Side-chain preferences of a minibinder against a TY-Chap domain

The binder covers a stretch of beta strands and adjoining loops on a TY-Chap central domain-containing protein from the Bacteroidota/Chlorobiota group. The strands present threonines, aromatic rings and small hydrophobic side chains, while the loops carry acidic residues and a phenylalanine.

Target sequence: MPKFTVLKTGVNEGLINKTKEVVEGYMEKLFHDYEIVQIDDFYTFTFGTVTVTIQVLPWHSDDVLVKVYSYLAEDIEINASLTEELLRLNANIPFGGFGLAFDGTVSFSYSLAGKNLDLNEFEAAVQMVAKTADEYDDLIQENKSLTIN

Starting binder, a helical design of 73 residues: SRDERIKNLIIENFKNRVRAALTEPGSDAKLERIKAAMAKGVEELKKVDASNVKELVRVFKIYLGKAKAIYNQ

In silico complex, binder last:
């Protein structure tokens, strides 16, 4: 029977710092000549029409969160049709998910456990967020509807 | 230019960092104040010379803090 460590709390600042070093190393490998800007704890770059952000966040005493996200399609009308389409997309994509910011801007984000994070897991998250956000930024802004076959 | 590309990236990251920090819409009045603070931050960032990254970061942090302060009221 698996042992679950639910109800853990606290912050592991040492692991946050170690995970930042791991993530920086992965980004250097994956984006050798790509322009990545670091502002405090954020790493960010442009992909197509969107900005992708990578952040190492506190989670609990034994692990940290690596979050990759992008915001797209700002200044659009949020209605039941759009939200239903986003939920249906979430059910059919393998990684990450769409959401809404406080101002109704659409988000796409992917969260990873940071302890023992492997390069392939990181790369998949970054590529998925970048590609999905770029594709759907254009689709939503052009059509205001995400027609699904 | 490279400097202008990085400035534009900083401005877009600013907006997205406000969004990432603030998940609930709150009241209509609070929402409008936060949107105004974000828009003011973008306006002030645009005034900074693209070659002056230190000033871009300083303005970035000031206006992010203002938006967060409104959210927490």
């Amino acid at each position: 029977m698996p042992k679950f460590t639910v109800l853990k709390t606290g912050v592991n600042e040492g692991l946050i710092n170690k995970t930042k070093e791991v993530v920086e190393g992965y980004m250097e490998k994956l984006f050798h000549d790509y322009e990545i800007v670091q502002i405090d704890d954020f790493y960010t770059f442009t992909f197509g029409t969107v900005t992708v952000t990578i952040q190492v966040l506190p989670w609990h005493s034994d692990d940290v969160l690596v979050k990759v996200y992008s915001y797209l399609a700002e200044d659009i009308e949020i209605n039941a049709s759009l939200t239903e389409e986003l939920l249906r997309l979430n059910a059919n994509i393998p990684f990450g998910g769409f959401g809404l910011a406080f101002d109704g801007t659409v988000s796409f984000s992917y969260s990873l456990a940071g302890k023992n994070l492997d390069l392939n897991e990181f790369e998949a998250a970054v590529q998925m967020v970048a590609k999905t956000a770029d594709e759907y930024d254009d689709l939503i802004q052009e059509n205001k509807s995400l027609t699904i076959n | 230019s490279r400097d202008e590309r990085i400035k534009n990236l900083i401005i877009e990251n600013f907006k997205n960092r406000v969004r990432a920090a603030l998940t609930e819409p709150g009241s209509d009045a609070k929402l409008e104040r936060i949107k105004a603070a974000m828009a003011k931050g973008v306006e002030e960032l645009k005034k900074v010379d693209a070659s002056n990254v230190k000033e871009l970061v300083r303005v970035f942090k000031i206006y992010l803090g203002k938006a967060k302060a409104i959210y927490n009221q």

All structures and outcomes here are computational predictions, with no experimental check. Each variant is made from and compared with the baseline, meaning the best design so far, and mutations always refer to the binder.

1. R2E leaves predicted affinity about the same. Arg2, at the start of binder helix 1, forms a salt bridge with target Glu35, whereas glutamate only grazes target Tyr34. Binder Arg5 also loses its bridge to Glu35, which suggests that these charge pairs contribute little.

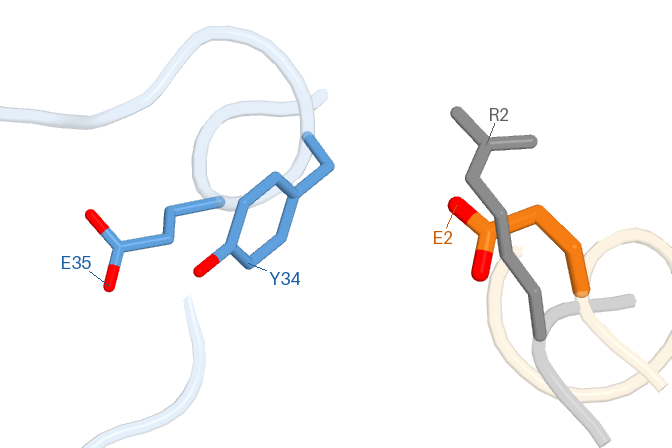
R2E beside target Tyr34 and Glu35, with the old side chain gray, the new one orange and target residues blue. These views use one predicted model apiece and draw its polar contacts as dashes; the description keeps to bonds found in a majority of the models.

2. R17L+A20D makes no appreciable difference to predicted binding. In helix 1, Leu17 keeps the arginine's contact with target Phe42 but gives up a salt bridge to target Asp41. Asp20 stays against target Tyr69 and Tyr71, adding a bridge to Lys67 and hydrogen bonds to Tyr71. The two changes may offset each other.

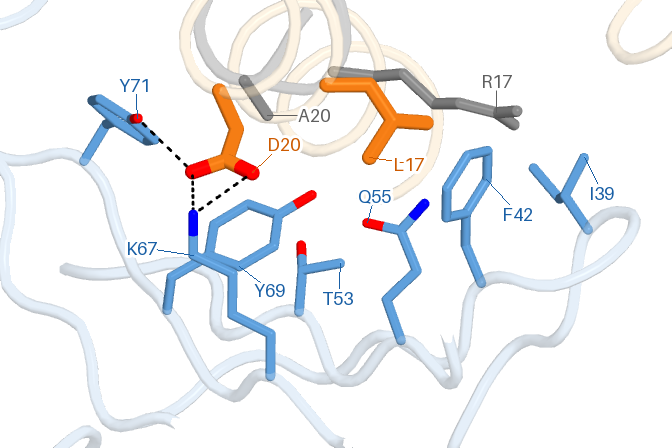
R17L+A20D with target Phe42, Lys67, Tyr69 and Tyr71.

3. N16T gives a predicted gain and becomes the baseline. Asn16 in helix 1 rests against target Tyr71 alone, while threonine also meets Thr53 and Tyr69. Its branched, methyl-bearing side chain probably fits this partly aromatic patch better, even though binder Asn13 loses a hydrogen bond to target Thr53.

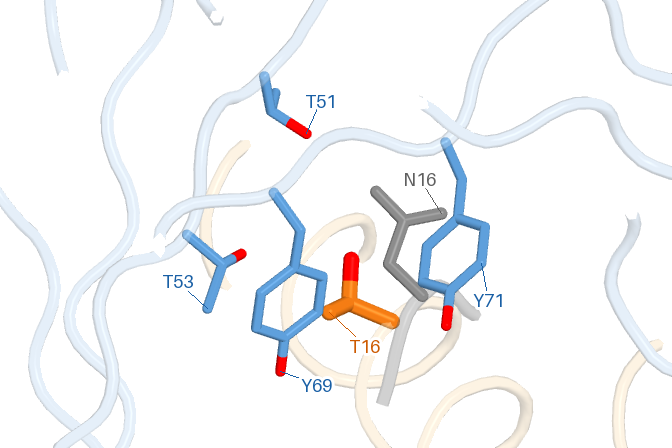
N16T among target Thr51, Thr53, Tyr69 and Tyr71.

4. R2M+L9F is computed to be strongly unfavorable. Leu9 in helix 1 lies across target Val37, Thr44, Phe45 and Thr46, and phenylalanine retains only Thr46. Met2 makes no lasting contact, but the arginine was hardly engaged in this baseline, so a poorly fitting ring at position 9 is the likelier cause.

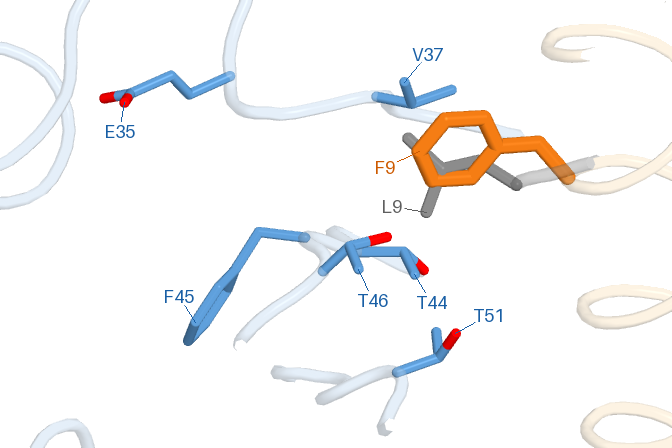
L9F with target Val37, Thr44, Phe45 and Thr46.

5. With V18D+K35Y, predicted affinity is much lower. Val18 in helix 1 sits against target Phe102, which aspartate scarcely reaches, and binder Arg19 loses that ring too. Tyr35 in helix 2 preserves the lysine's contacts with target Phe102 and Asp103. Placing a charge beside the nonpolar ring is the more plausible problem, although neither mutation is tested alone.

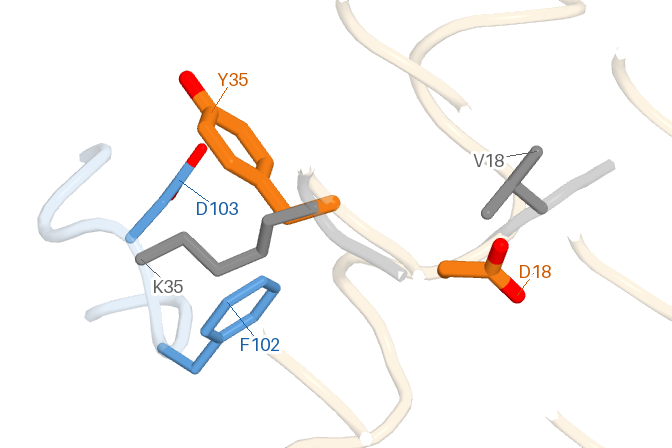
V18D+K35Y near target Phe102 and Asp103, with the old binder laid onto the new pose.

6. R2H+L22W brings a predicted loss. Tryptophan, in the loop after helix 1, contacts target Phe102 as leucine does. His2 brushes target Tyr34 instead of Glu35, and binder Arg5 and Ile6 lose their contacts with Glu35. These changes do not clearly identify the cause.

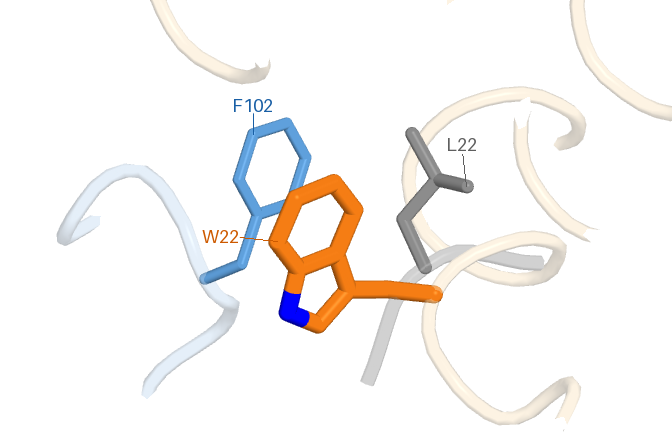
L22W beside target Phe102.

7. L9K+R19N produces a large predicted loss. The variant cannot be placed reliably on the target, so only the old contacts are informative. Lysine puts a charge where Leu9 supplies nonpolar packing. Arg19, late in helix 1, lies against target Tyr71, Ala101 and Phe102, forms salt bridges with Glu74 and Asp103, and hydrogen-bonds to Thr105. A short, neutral asparagine is unlikely to replace that network, so either mutation could be responsible.

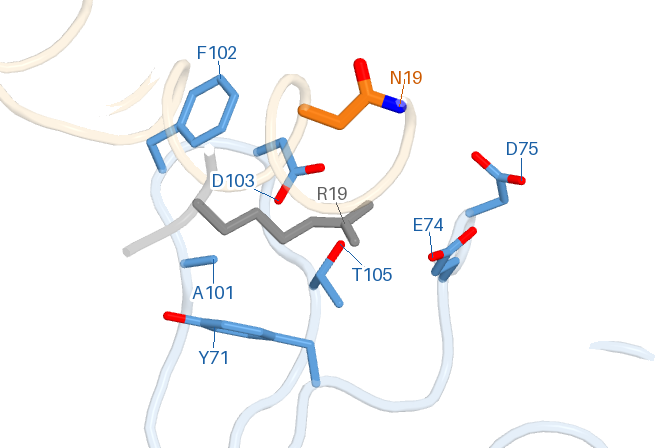
R19N with target Tyr71, Glu74, Phe102, Asp103 and Thr105, with the variant laid onto the earlier design's pose.

8. A20W+F60L is computed to be roughly neutral. Ala20 touches target Tyr69, and tryptophan extends to Phe42, Gln55, Leu57 and Lys67 as well. In helix 3, Leu60 largely gives up the phenylalanine's contact with target Ile39, while binder Val57 picks one up. The wider footprint brings no net benefit, and the baseline stays.

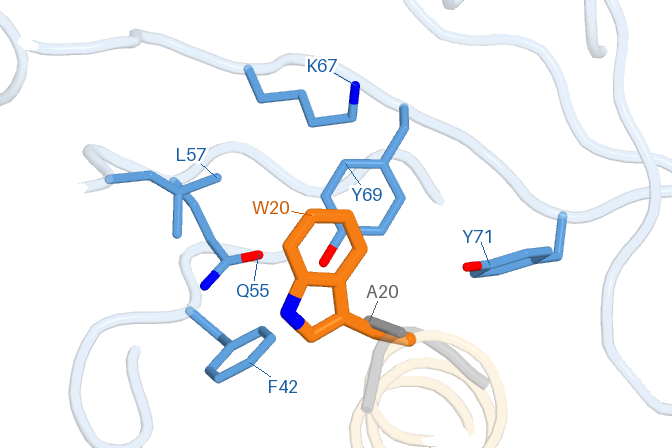
A20W with target Phe42, Gln55, Leu57, Lys67 and Tyr69.

9. For L9W+R17I, predicted affinity is far lower. Trp9 hydrogen-bonds to target Thr46 but loses leucine's packing against Thr44 and Thr46, and binder Ile6 comes away from target Glu35 and Val37. Ile17 keeps target Phe42 but lacks the arginine's salt bridge, which in this baseline goes to Asp40. Ile6 also disengages in the variant carrying L9F, suggesting that a ring at position 9 disturbs this end of the helix.

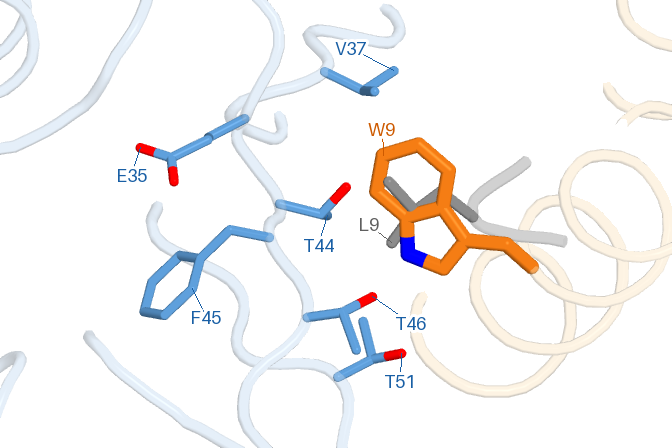
L9W with target Val37, Thr44, Phe45 and Thr46.

10. L22Y has essentially no effect on predicted affinity. Tyrosine takes over leucine's contact with target Phe102, and binder Arg2 regains its bridge to target Glu35. This loop position apparently accepts a ring of that size without profiting from it.

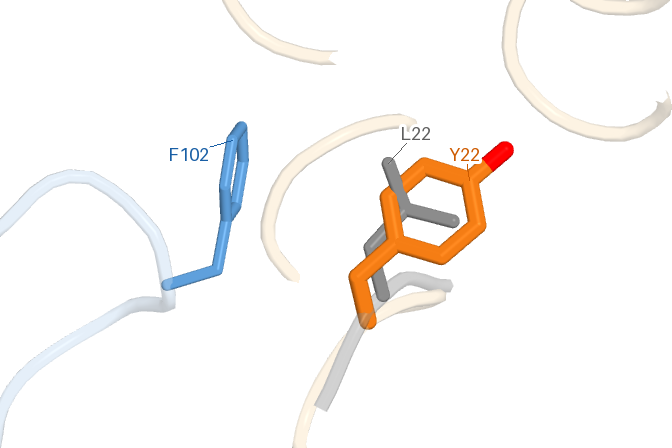
L22Y beside target Phe102.

11. R17Y+A20W is computed to be unfavorable. Tyr17 stays on target Phe42 and trades the salt bridge with Asp40 for a hydrogen bond. Trp20 again spreads toward target Gln55 and Leu57, while binder Leu22 loses target Phe102. Since A20W is tolerated in variant 8, suspicion falls on the tyrosine, or on having two bulky rings a helical turn apart.

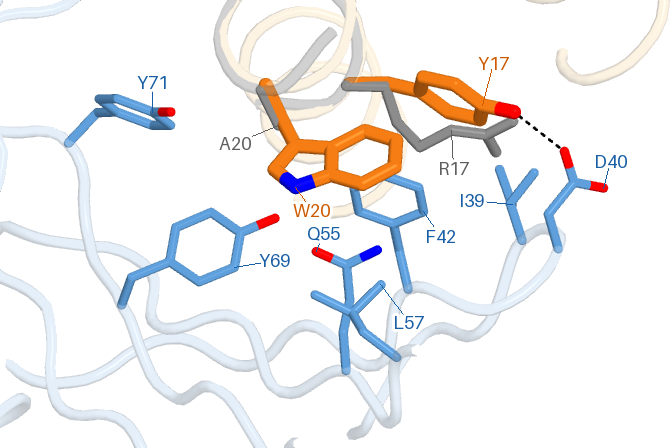
R17Y+A20W with target Asp40, Phe42, Gln55, Leu57 and Tyr69.

12. With R17Q+F60V, predicted affinity is higher, and both mutations join the baseline. Gln17 keeps target Phe42 and replaces the salt bridge with hydrogen bonds to Asp40 and the backbone of Ile39. Val60 contacts target Ile39 as phenylalanine does, while binder Thr16 and Ala20 now meet target Phe42. The shorter amide may seat the helix better, but its effect cannot be separated from the valine's.

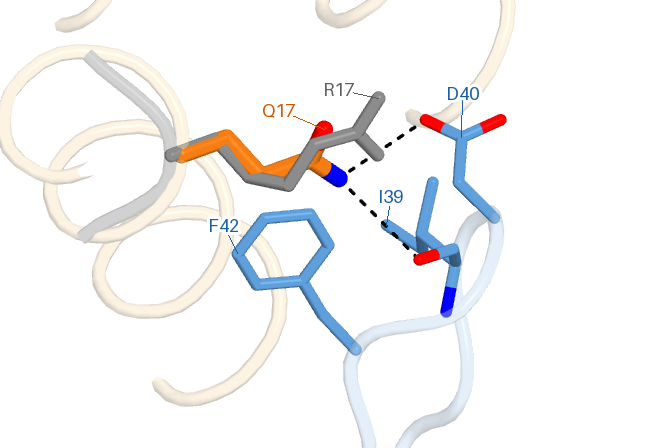
R17Q with target Ile39, Asp40 and Phe42.

13. T16N causes a large predicted loss. Asparagine still touches target Phe42, Tyr69 and Tyr71, but hydrogen-bonds to Thr53 instead of packing against it. Binder Asn13, Val18 and Arg19 each lose some packing too. This reversal agrees with variant 3 and suggests that threonine's shape is worth more here than the added hydrogen bond.

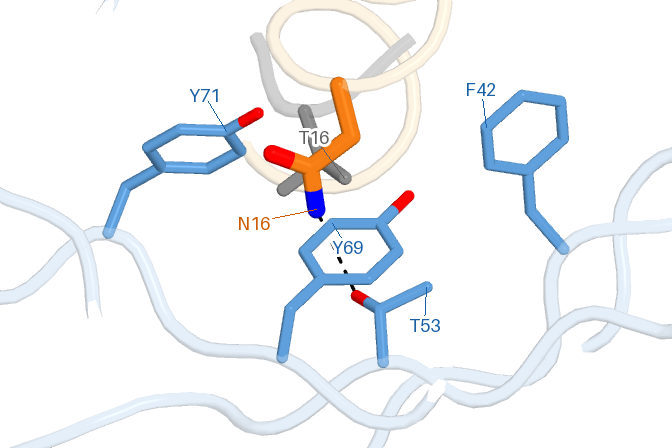
T16N among target Phe42, Thr53, Tyr69 and Tyr71.

14. R5H+Q17F is computed to be highly unfavorable. Phe17 remains against target Phe42, but its ring cannot make glutamine's hydrogen bonds to Ile39 and Asp40. His5, early in helix 1, drops the bridge to target Glu35. That bridge disappears without penalty in variant 1, so position 17 probably matters more.

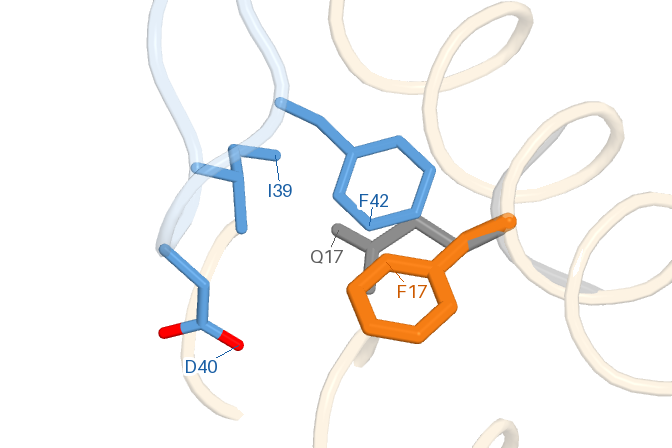
Q17F with target Ile39, Asp40 and Phe42.

15. L22V+G26I yields a predicted gain, and the pair is carried forward. Both sit in the loop between helices 1 and 2. Valine maintains leucine's contact with target Phe102, and isoleucine reaches the same ring from a position where glycine has no stable contact. Fuller nonpolar cover of Phe102 is a reasonable explanation, though the credit belongs to the pair.

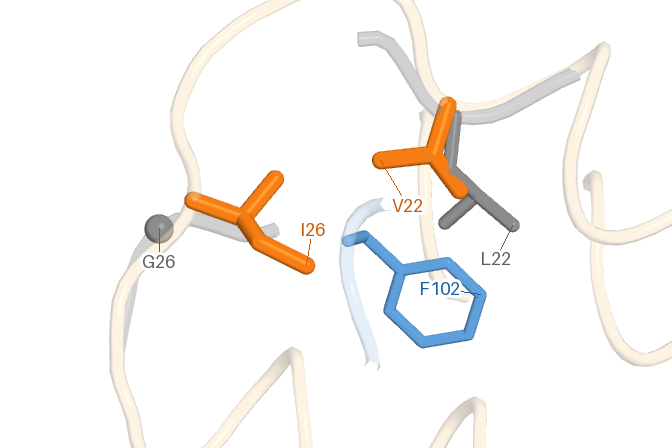
L22V+G26I beside target Phe102.

16. N13Y+I34M lowers predicted affinity sharply. Asn13, midway along helix 1, hydrogen-bonds to target Thr44 and the backbone of Phe42. Tyrosine lies against target Ile39 and Phe42 without those bonds, and binder Leu9, Ile10 and Thr16 each lose some packing. Met34 in helix 2 keeps isoleucine's contact with target Phe102, which points to the missing amide as the likelier cause.

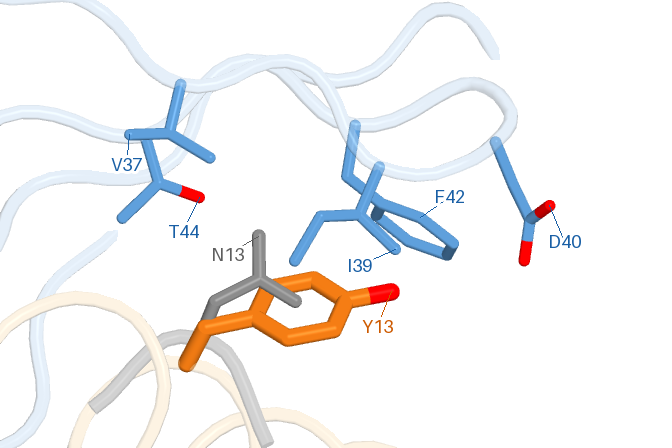
N13Y with target Ile39, Phe42 and Thr44.

17. I34V leaves predicted binding practically unchanged. Valine is one carbon smaller but still reaches target Phe102, so either branched side chain seems sufficient. The baseline keeps isoleucine.

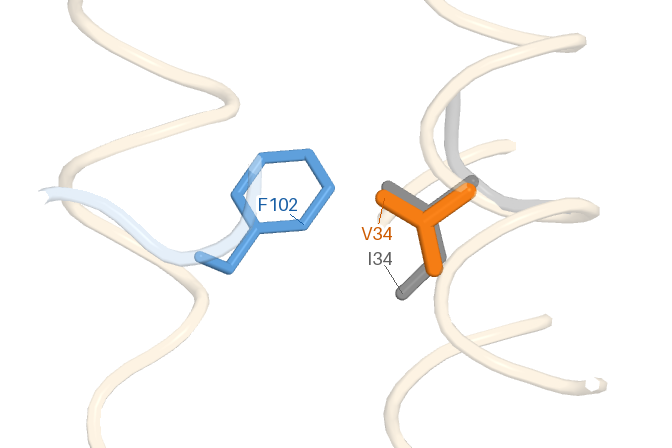
I34V beside target Phe102.

18. T16S+V57A results in a predicted loss. Serine lacks threonine's methyl group and retains only target Tyr71, letting go of Phe42, Thr53 and Tyr69. In helix 3, Ala57 loses valine's marginal contact with target Ile39, and binder Lys61 loses its bridge to target Asp40. The missing methyl fits the other results at position 16, although V57A may contribute.

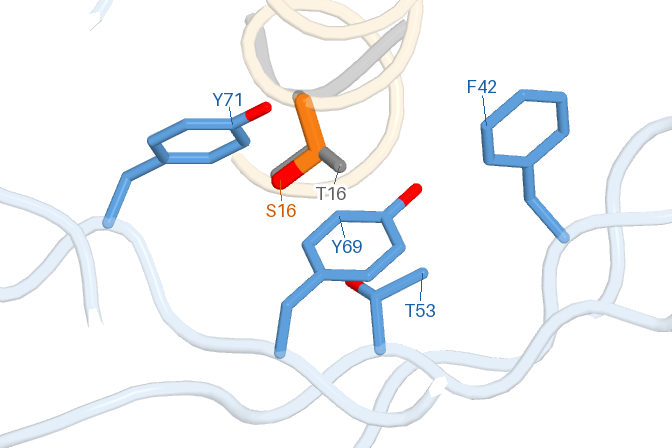
T16S among target Phe42, Thr53, Tyr69 and Tyr71.

19. L31A is computed to be about neutral and is not kept. Leu31 in helix 2 rests against target Phe102, while alanine only skims it. The other binder residues around that ring may make this contact dispensable.

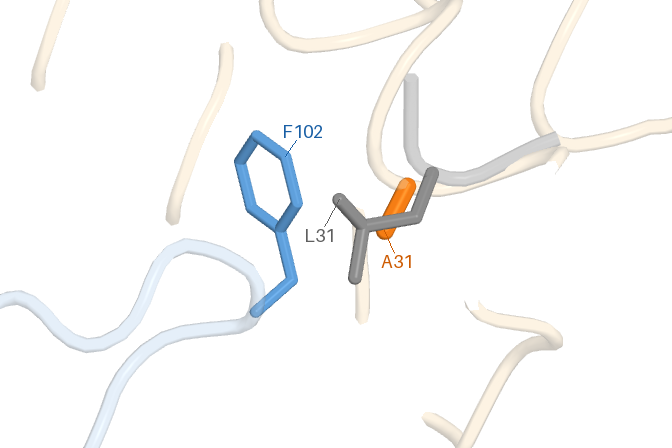
L31A beside target Phe102.

The best design overall is variant 15, which carries N16T+R17Q+L22V+G26I+F60V and has much higher predicted affinity than the start.

Final sequence: SRDERIKNLIIENFKTQVRAAVTEPISDAKLERIKAAMAKGVEELKKVDASNVKELVRVVKIYLGKAKAIYNQ

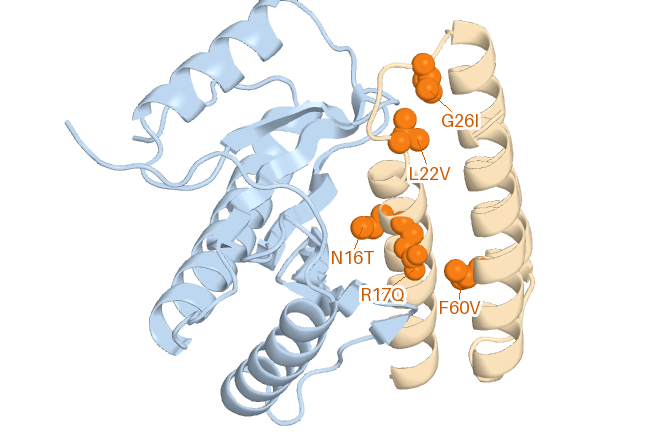
The whole final complex, with the target pale blue, the binder pale orange and side chains that differ from the start as orange spheres.

The predictions favor a binder whose first helix lays modestly sized side chains along the target's strands. The clearest preference is for threonine at position 16, against target Phe42, Thr53, Tyr69 and Tyr71. Paired mutations also support leucine at 9 for the patch around target Val37, and amides at 13 and 17 to hydrogen-bond with the target's backbone, Thr44 and Asp40. Binder Arg19 looks worth keeping for its bridges to target Glu74 and Asp103, though it is never changed alone.

Around target Phe102, the predictions favor nonpolar side chains at binder positions 18, 22 and 26, with room for smaller ones at 31 and 34. The substitutions to avoid, judging mostly from pairs, are aromatic rings at 9, 13 and 17, lysine at 9, aspartate at 18, and asparagine or serine at 16. Salt bridges to target Glu35 and extra bulk at binder position 20 show little predicted benefit.